Scientist: The target is a DUF2283 domain-containing protein from a Candidatus Bathyarchaeota archaeon.

Target sequence: MSNLLYIDLGDLLTRIEERYGLPLPRRIVTAKYDKYTGYLIIKFRRRKPMYEDTTWDGLVTIYYGEGGRVVALEVLDISML

Starting nanobody, numbered sequentially: EVQLVESGGGLVQTGDSLRLSCAASGSTSGIHSWAWFRQAPGKQRELVARVSSSGSTGYADFAKVRFTISRDTAKQTVYLQMSSLRPEDTAVYYCAVSRNEKIYWGQGTQVTVSS

Backbone model:
């Protein structure tokens, strides 16, 4: 089990929504966090992603599945949020 | 496992251009993004630019006009073209890649910009 208990994922998702102006799901299927690099991946659905988009600063990539639903989120370093 | 080697750093003058390179070797299939970070003395590391395997790019505000990230997929290499360099661009520049839900880092290349 990673050190997810040391991250308030709800607060993190809210900060990402506010910074980039996009809505994110709140039900999390998995999250993987590397505390040494700040790298984080969150999966919201078990669906295969169909396309992706990267935020204007490059920090976050949003993965989309069928119907434009957000299926996953990748953050290169959460300390930069 | 991915190994990253940065090159192209050096001492330049204000206004010069410089191209950094980062060659990836090892298990490079499955890399889905490439990034440059930098860390100046006494400062926290900051993201400079990122490019995804689909070609989507993002840039920090300080980099949007003066820096360009690009890839050569045949060579498994990512570049950072830096122009109009300023003393505040002095830093160690690090290459990073994401693959299989992990991030890998190079050891960095020094860029020093004199006035």
């Amino acid at each position: 089990m990673s050190n997810l208990l040391y991250i308030d994922l709800g607060d993190l998702l809210t900060r990402i929504e506010e910074r980039y102006g996009l809505p994110l799901p709140r039900r999390i299927v998995t999250a993987k966090y590397d505390k040494y690099t700040g790298y984080l991946i969150i999966k919201f659905r078990r669906r295969k992603p169909m396309y992706e988009d990267t935020t204007w600063d490059g920090l976050v990539t949003i993965y989309y599945g069928e119907g434009g639903r957000v299926v996953a989120l990748e953050v290169l370093d959460i300390s930069m949020l | 496992e991915v190994q990253l080697v940065e090159s192209g750093g050096g001492l330049v003058q204000t206004g010069d251009s410089l191209r950094l390179s980062c060659a990836a070797s090892g298990s490079t299939s499955g890399i889905h993004s490439w990034a440059w970070f930098r860390q100046a003395p006494g400062k926290q590391r900051e993201l400079v630019a990122r490019v995804s395997s689909s070609g989507s790019t993002g840039y920090a505000d300080f980099a949007k006009v003066r820096f360009t990230i690009s890839r050569d997929t045949a060579k498994q290499t990512v570049y950072l073209q830096m122009s109009s360099l300023r003393p505040e661009d002095t830093a160690v520049y690090y290459c990073a890649v994401s693959r299989n839900e992990k991030i890998y880092w190079g050891q960095g290349t020094q860029v020093t910009v004199s006035s």

Colleague: All structures and binding outcomes here are computational estimates, with nothing measured.

Scientist: The first trial makes Tyr59→Ile in the binder's CDR2 and Glu101→Lys in CDR3. What do the old residues touch?

Colleague: Tyr59 shares a backbone hydrogen bond with target Trp56. Glu101 forms salt bridges with target Lys32 and Lys43 and rests against Ile41. The pair is expected to hurt badly, leaving no reliable pose. Placing a positive charge beside two lysines is a plausible cause, though neither mutation is isolated.

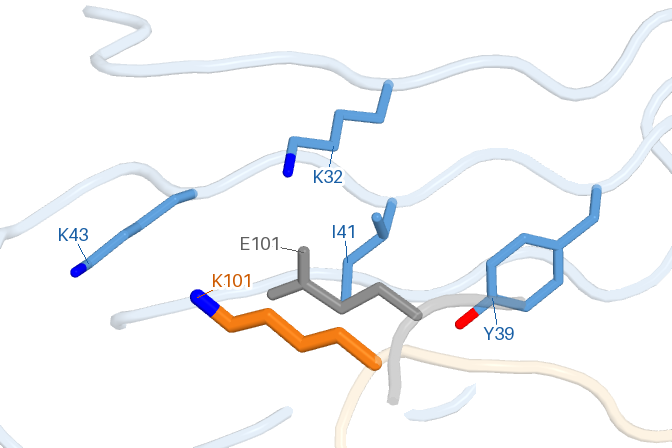
Glu101→Lys near target Lys32, Tyr39, Ile41 and Lys43, with the old side chain gray, the new orange and target residues blue. Here and below, any dashes link polar atoms that lie close in one sampled model; only those that persist from model to model count as bonds in the text.

Scientist: What about Glu101→Arg with Lys102→Phe? Binder Lys102 only grazes target Tyr39.

Colleague: These are also expected to hurt greatly, and the binder finds no clear placement. Arginine, like lysine, would replace the salt bridges with repulsion.

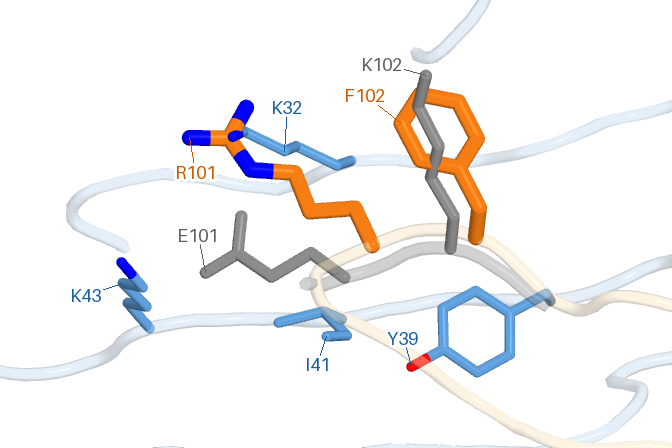
Glu101→Arg and Lys102→Phe on the parent's pose, near target Lys32, Tyr39, Ile41 and Lys43.

Scientist: Next come Ser33→Gly in CDR1 and Lys102→Ile. Ser33 just brushes target Glu74 and Leu76.

Colleague: Expect them to hurt severely, with no dependable complex. Such faint contacts don't explain that, although glycine might loosen the loop.

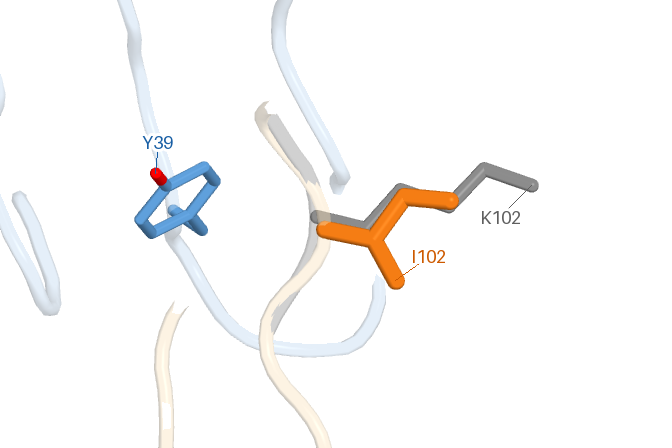
Lys102→Ile on the parent's pose, beside target Tyr39.

Scientist: And Arg50→Lys alone? This CDR2 arginine forms a salt bridge with target Glu74, hydrogen-bonds to Thr61 and the Gly58 backbone, and lies against Gly58 and Leu76.

Colleague: That is expected to help, and it becomes the parent. Lys50 gives up the salt bridge but hydrogen-bonds to target Thr54 and Thr61, packing against Thr54, Gly58 and Leu76. Binder Ser33 now bonds to Glu74. The slimmer side chain may fit better, its carbon stem covering nonpolar surface while its amine reaches both threonines.

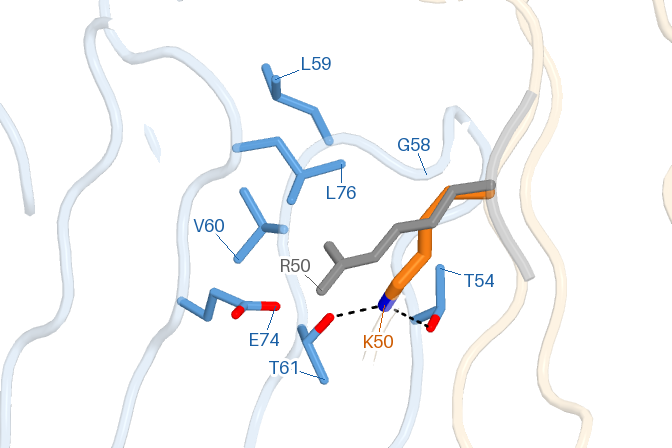
Arg50→Lys among target Thr54, Gly58, Thr61, Glu74 and Leu76.

Scientist: How about Ala35→Leu in CDR1 with Tyr59→Gln? Ala35 hardly reaches target Leu76, and Tyr59 has its backbone bond to Trp56.

Colleague: Together they are expected to hurt a great deal, and the pose becomes uncertain. Glutamine could keep a backbone bond, so crowding by the larger leucine is my tentative explanation.

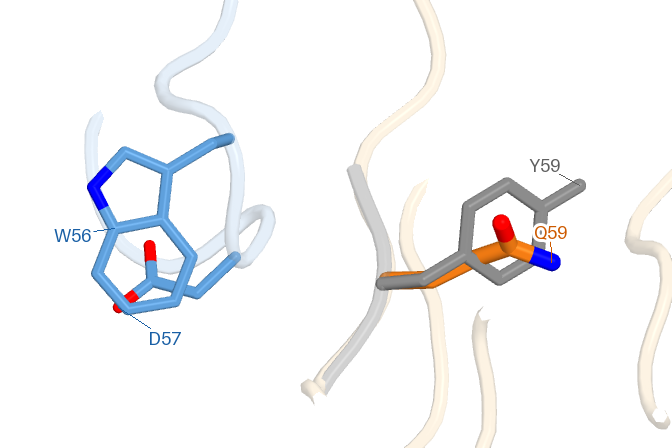
Tyr59→Gln on the parent's pose, near target Trp56 and Asp57.

Scientist: Take Tyr59→Asn with Ser98→Asn. In this parent, Ser98 of CDR3 touches target Tyr39 and hydrogen-bonds to Glu74.

Colleague: The combination is expected to hurt sharply, yielding no trustworthy pose. A larger polar group at 98 may fit poorly against the tyrosine ring, but the two effects aren't separated.

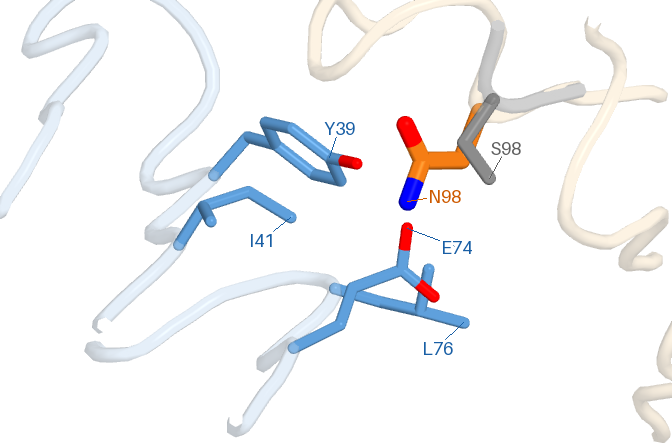
Ser98→Asn on the parent's pose, near target Tyr39, Ile41, Glu74 and Leu76.

Scientist: Suppose Lys50→Arg, changing the residue that bonds to both threonines, comes with Ser54→Asp. Binder Ser54, in CDR2, bonds to target Glu52 through backbone and side chain.

Colleague: That is expected to hurt heavily, with no convincing placement. The starting design docks with Arg50, so suspicion falls on the aspartate, which would bring its negative charge up to Glu52.

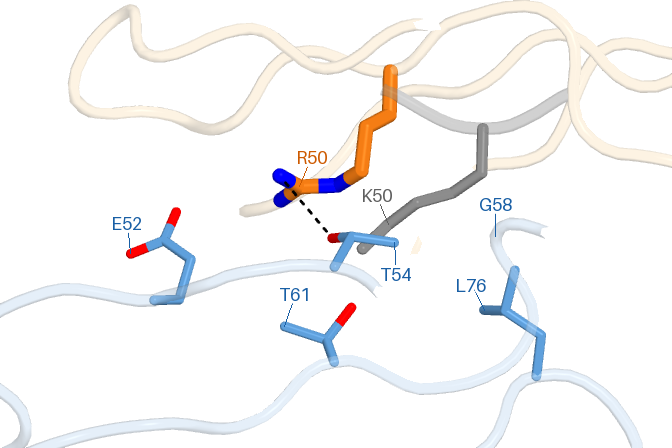
Lys50→Arg near target Glu52, Thr54, Gly58, Thr61 and Leu76.

Scientist: What happens with Ser98→Asp and Glu101→Asn? Ser98 meets target Tyr39 and Glu74, while Glu101 now contacts Ile41 and Lys43.

Colleague: They are expected to hurt substantially, and no binding mode stands out. Either could be responsible: aspartate may repel Glu74, and neutral asparagine cannot make a salt bridge with Lys43.

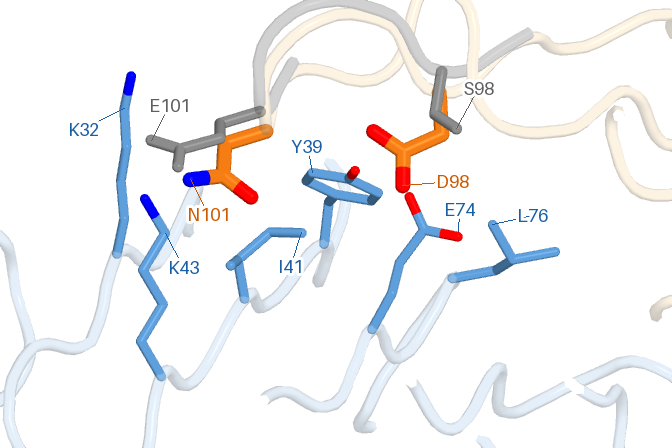
Glu101→Asn and Ser98→Asp on the parent's pose, near target Tyr39, Ile41, Lys43 and Glu74.

Scientist: Then there is Lys50→Leu, again at the threonine contact, with Ile103→Leu. Ile103, in CDR3, leans on target Thr37 and Tyr39.

Colleague: Expect this pair to hurt badly, with docking unresolved. Leucine's side chain cannot hydrogen-bond to the threonines, which may matter more than the modest reshaping at 103.

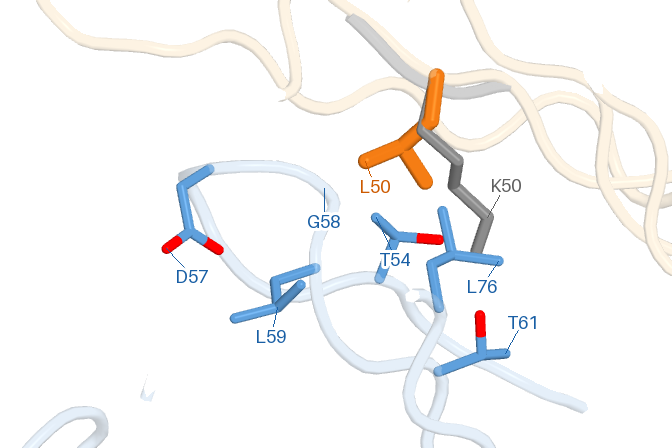
Lys50→Leu on the parent's pose, near target Thr54, Gly58, Thr61 and Leu76.

Scientist: And Lys50→Glu by itself, facing those same threonines?

Colleague: This single mutation is expected to hurt severely, leaving no credible pose. With target Glu74 nearby, the site probably prefers a long, positive hydrogen-bond donor, which both lysine and arginine supply.

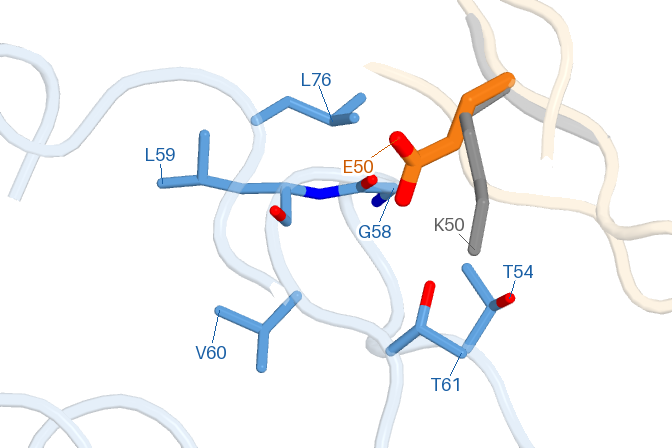
Lys50→Glu on the parent's pose, near target Thr54, Gly58, Thr61 and Leu76.

Scientist: Now Tyr59→Val with Ile103→Met. The old residues contact target Trp56, and Thr37 and Tyr39, respectively.

Colleague: These are expected to help, and both carry forward. Val59 keeps the backbone bond. Met103 leaves Thr37 and packs against Tyr39 and Leu76, perhaps because its flexible chain can span both. Binder Lys64 gains a bond to the Trp56 backbone, while binder Ser56 loses one to the Thr54 backbone. Neither mutation can take sole credit.

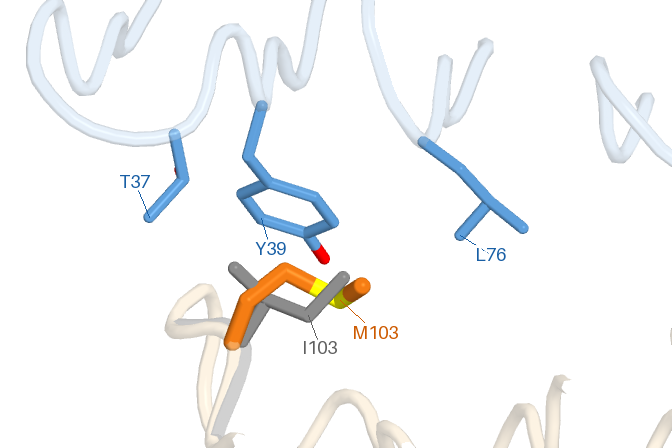
Ile103→Met near target Thr37, Tyr39 and Leu76.

Scientist: What does Val59→Asn do at that backbone contact with target Trp56?

Colleague: It is expected to make little difference, so the parent keeps valine. Asn59 makes the same bond, binder Ser56 regains the Thr54 backbone, and Glu101 regains Lys32. A backbone contact can plausibly tolerate different side chains. That points toward Ser98→Asn as the trouble in the earlier pairing, although the parent differed.

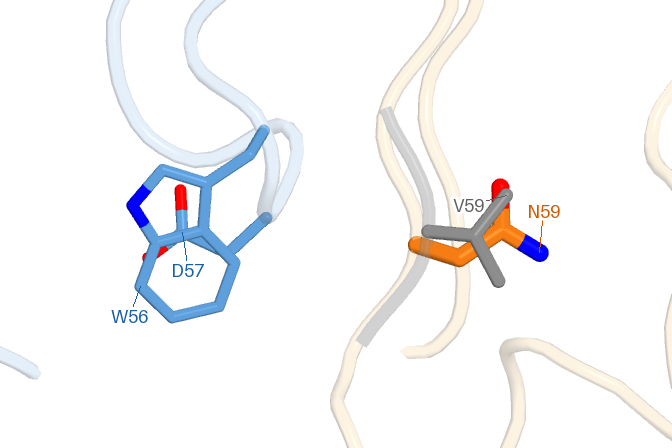
Val59→Asn beside target Trp56 and Asp57.

Scientist: Consider Ser56→Asn in CDR2 with Ser98→Val. Ser56 hydrogen-bonds to target Thr54, and Ser98 contacts Tyr39 and Glu74.

Colleague: The pair is expected to help and gives the new parent. Asn56 bonds to both the backbone and side chain of target Glu52. Val98 stays against Tyr39 without the Glu74 bond, and binder Leu47 loses touch with target Met80. The amide's longer reach and valine's compact, nonpolar shape could each contribute.

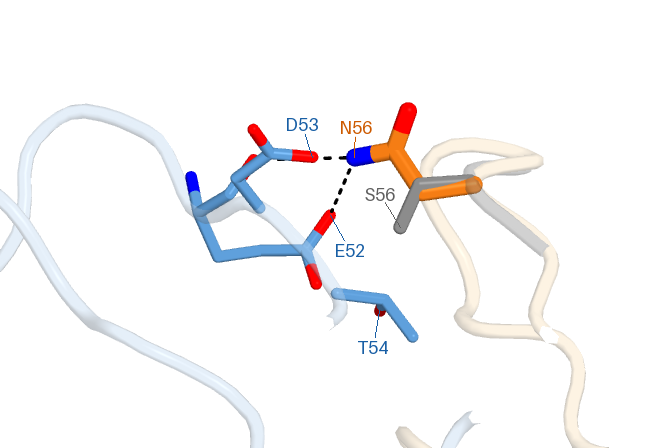
Ser56→Asn near target Glu52, Asp53 and Thr54.

Scientist: How do Ser52→Arg and Asn56→His fare? Both old CDR2 residues hydrogen-bond to target Glu52.

Colleague: They are expected to hurt greatly, so neither is kept. Yet Arg52 forms salt bridges with target Glu52 and Glu74, bonds to Tyr63 and packs against Thr61. His56 retains the bond to Glu52's backbone but loses the one to its side chain. Other contacts appear too, so the contacts don't explain the drop. Burying bulky polar groups may cost more than it returns.

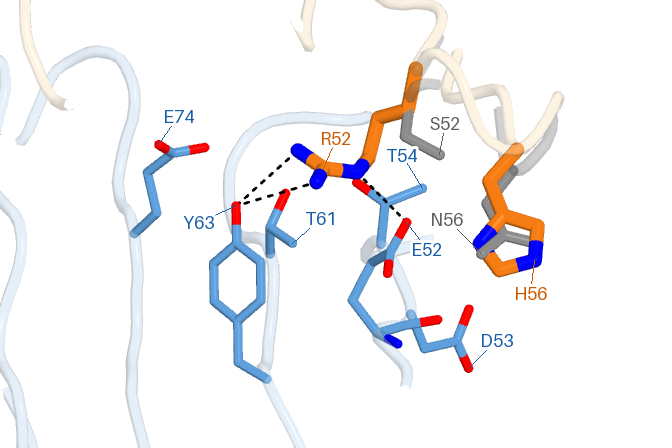
Ser52→Arg and Asn56→His near target Glu52, Thr61, Tyr63 and Glu74.

Scientist: What of Ser54→Ile with Gly58→Arg, both in CDR2? Ser54 bonds to target Glu52, and binder Gly58 skims the target's stretch from Thr54 to Gly58.

Colleague: Expect them to hurt considerably. Ile54 scarcely reaches Glu52. Arg58 bonds to the backbone of target Thr54 and Thr55 and lies against Trp56 and Gly58, but binder Lys50 loses its Thr54 bond and Asn56 both its Glu52 bonds. The added bulk seems to disrupt CDR2's hydrogen-bond network.

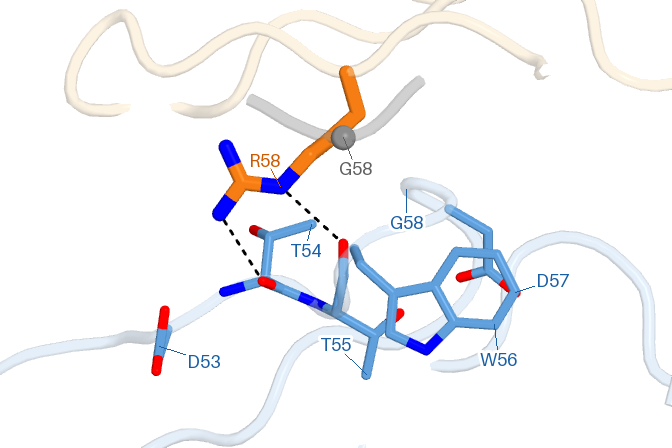
Gly58→Arg beside target Thr54, Thr55, Trp56 and Gly58.

Scientist: And Thr57→Pro in CDR2 with Val98→Ile? Thr57 lightly touches target Thr54 and Thr55, and Val98 rests on Tyr39.

Colleague: This is expected to hurt badly, and the parent stays. Ile98 contacts target Tyr39, Glu74 and Leu76, but Pro57 makes no lasting contact. Binder Asn56 loses its Glu52 bonds, and Lys50 no longer packs against Thr54. Proline may distort CDR2, though isoleucine could also contribute.

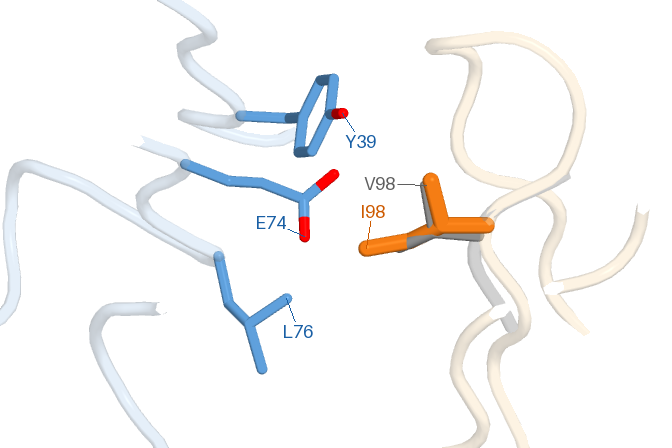
Val98→Ile near target Tyr39, Glu74 and Leu76.

Scientist: Which design is best overall?

Colleague: The one carrying Arg50→Lys, Ser56→Asn, Tyr59→Val, Ser98→Val and Ile103→Met. It is expected to bind far better than the start, with a confidently predicted interface.

Final sequence: EVQLVESGGGLVQTGDSLRLSCAASGSTSGIHSWAWFRQAPGKQRELVAKVSSSGNTGVADFAKVRFTISRDTAKQTVYLQMSSLRPEDTAVYYCAVVRNEKMYWGQGTQVTVSS

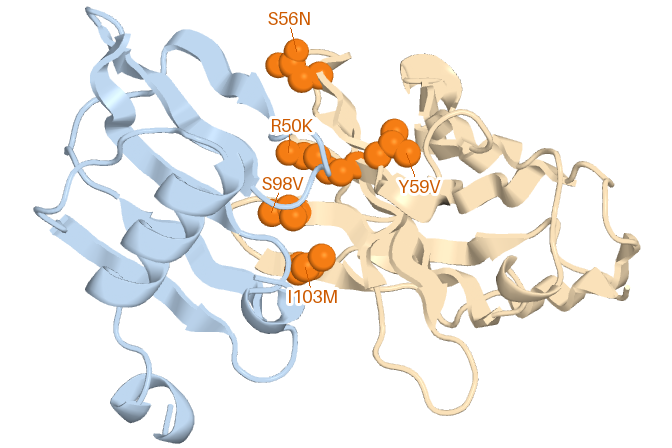
The final complex, with the target pale blue, the binder pale orange and the changed side chains as orange spheres.

Scientist: So what does this target want from a binder?

Colleague: The predictions favor a long, positive side chain at binder position 50, preferably lysine, reaching target Thr54 and Thr61. They favor compact hydrogen-bond donors around target Glu52, namely Ser52, Ser54 and Asn56. Position 59 contributes through its backbone, with valine and asparagine about equal.

In CDR3, the favored design sets nonpolar Val98 and Met103 against target Tyr39, and acidic Glu101 against Lys43. Framework Phe37 and Leu47 cover target Leu76, Arg45 pairs with Asp77, and CDR1's His32 bonds to Glu74.

The clearest thing to avoid is glutamate at 50. Paired mutations also caution against positive charge at 101, acids at 54 or 98, bulk at 52 or 58, and proline at 57. Extra contacts alone don't ensure better predicted binding, especially when CDR2's existing hydrogen bonds are lost.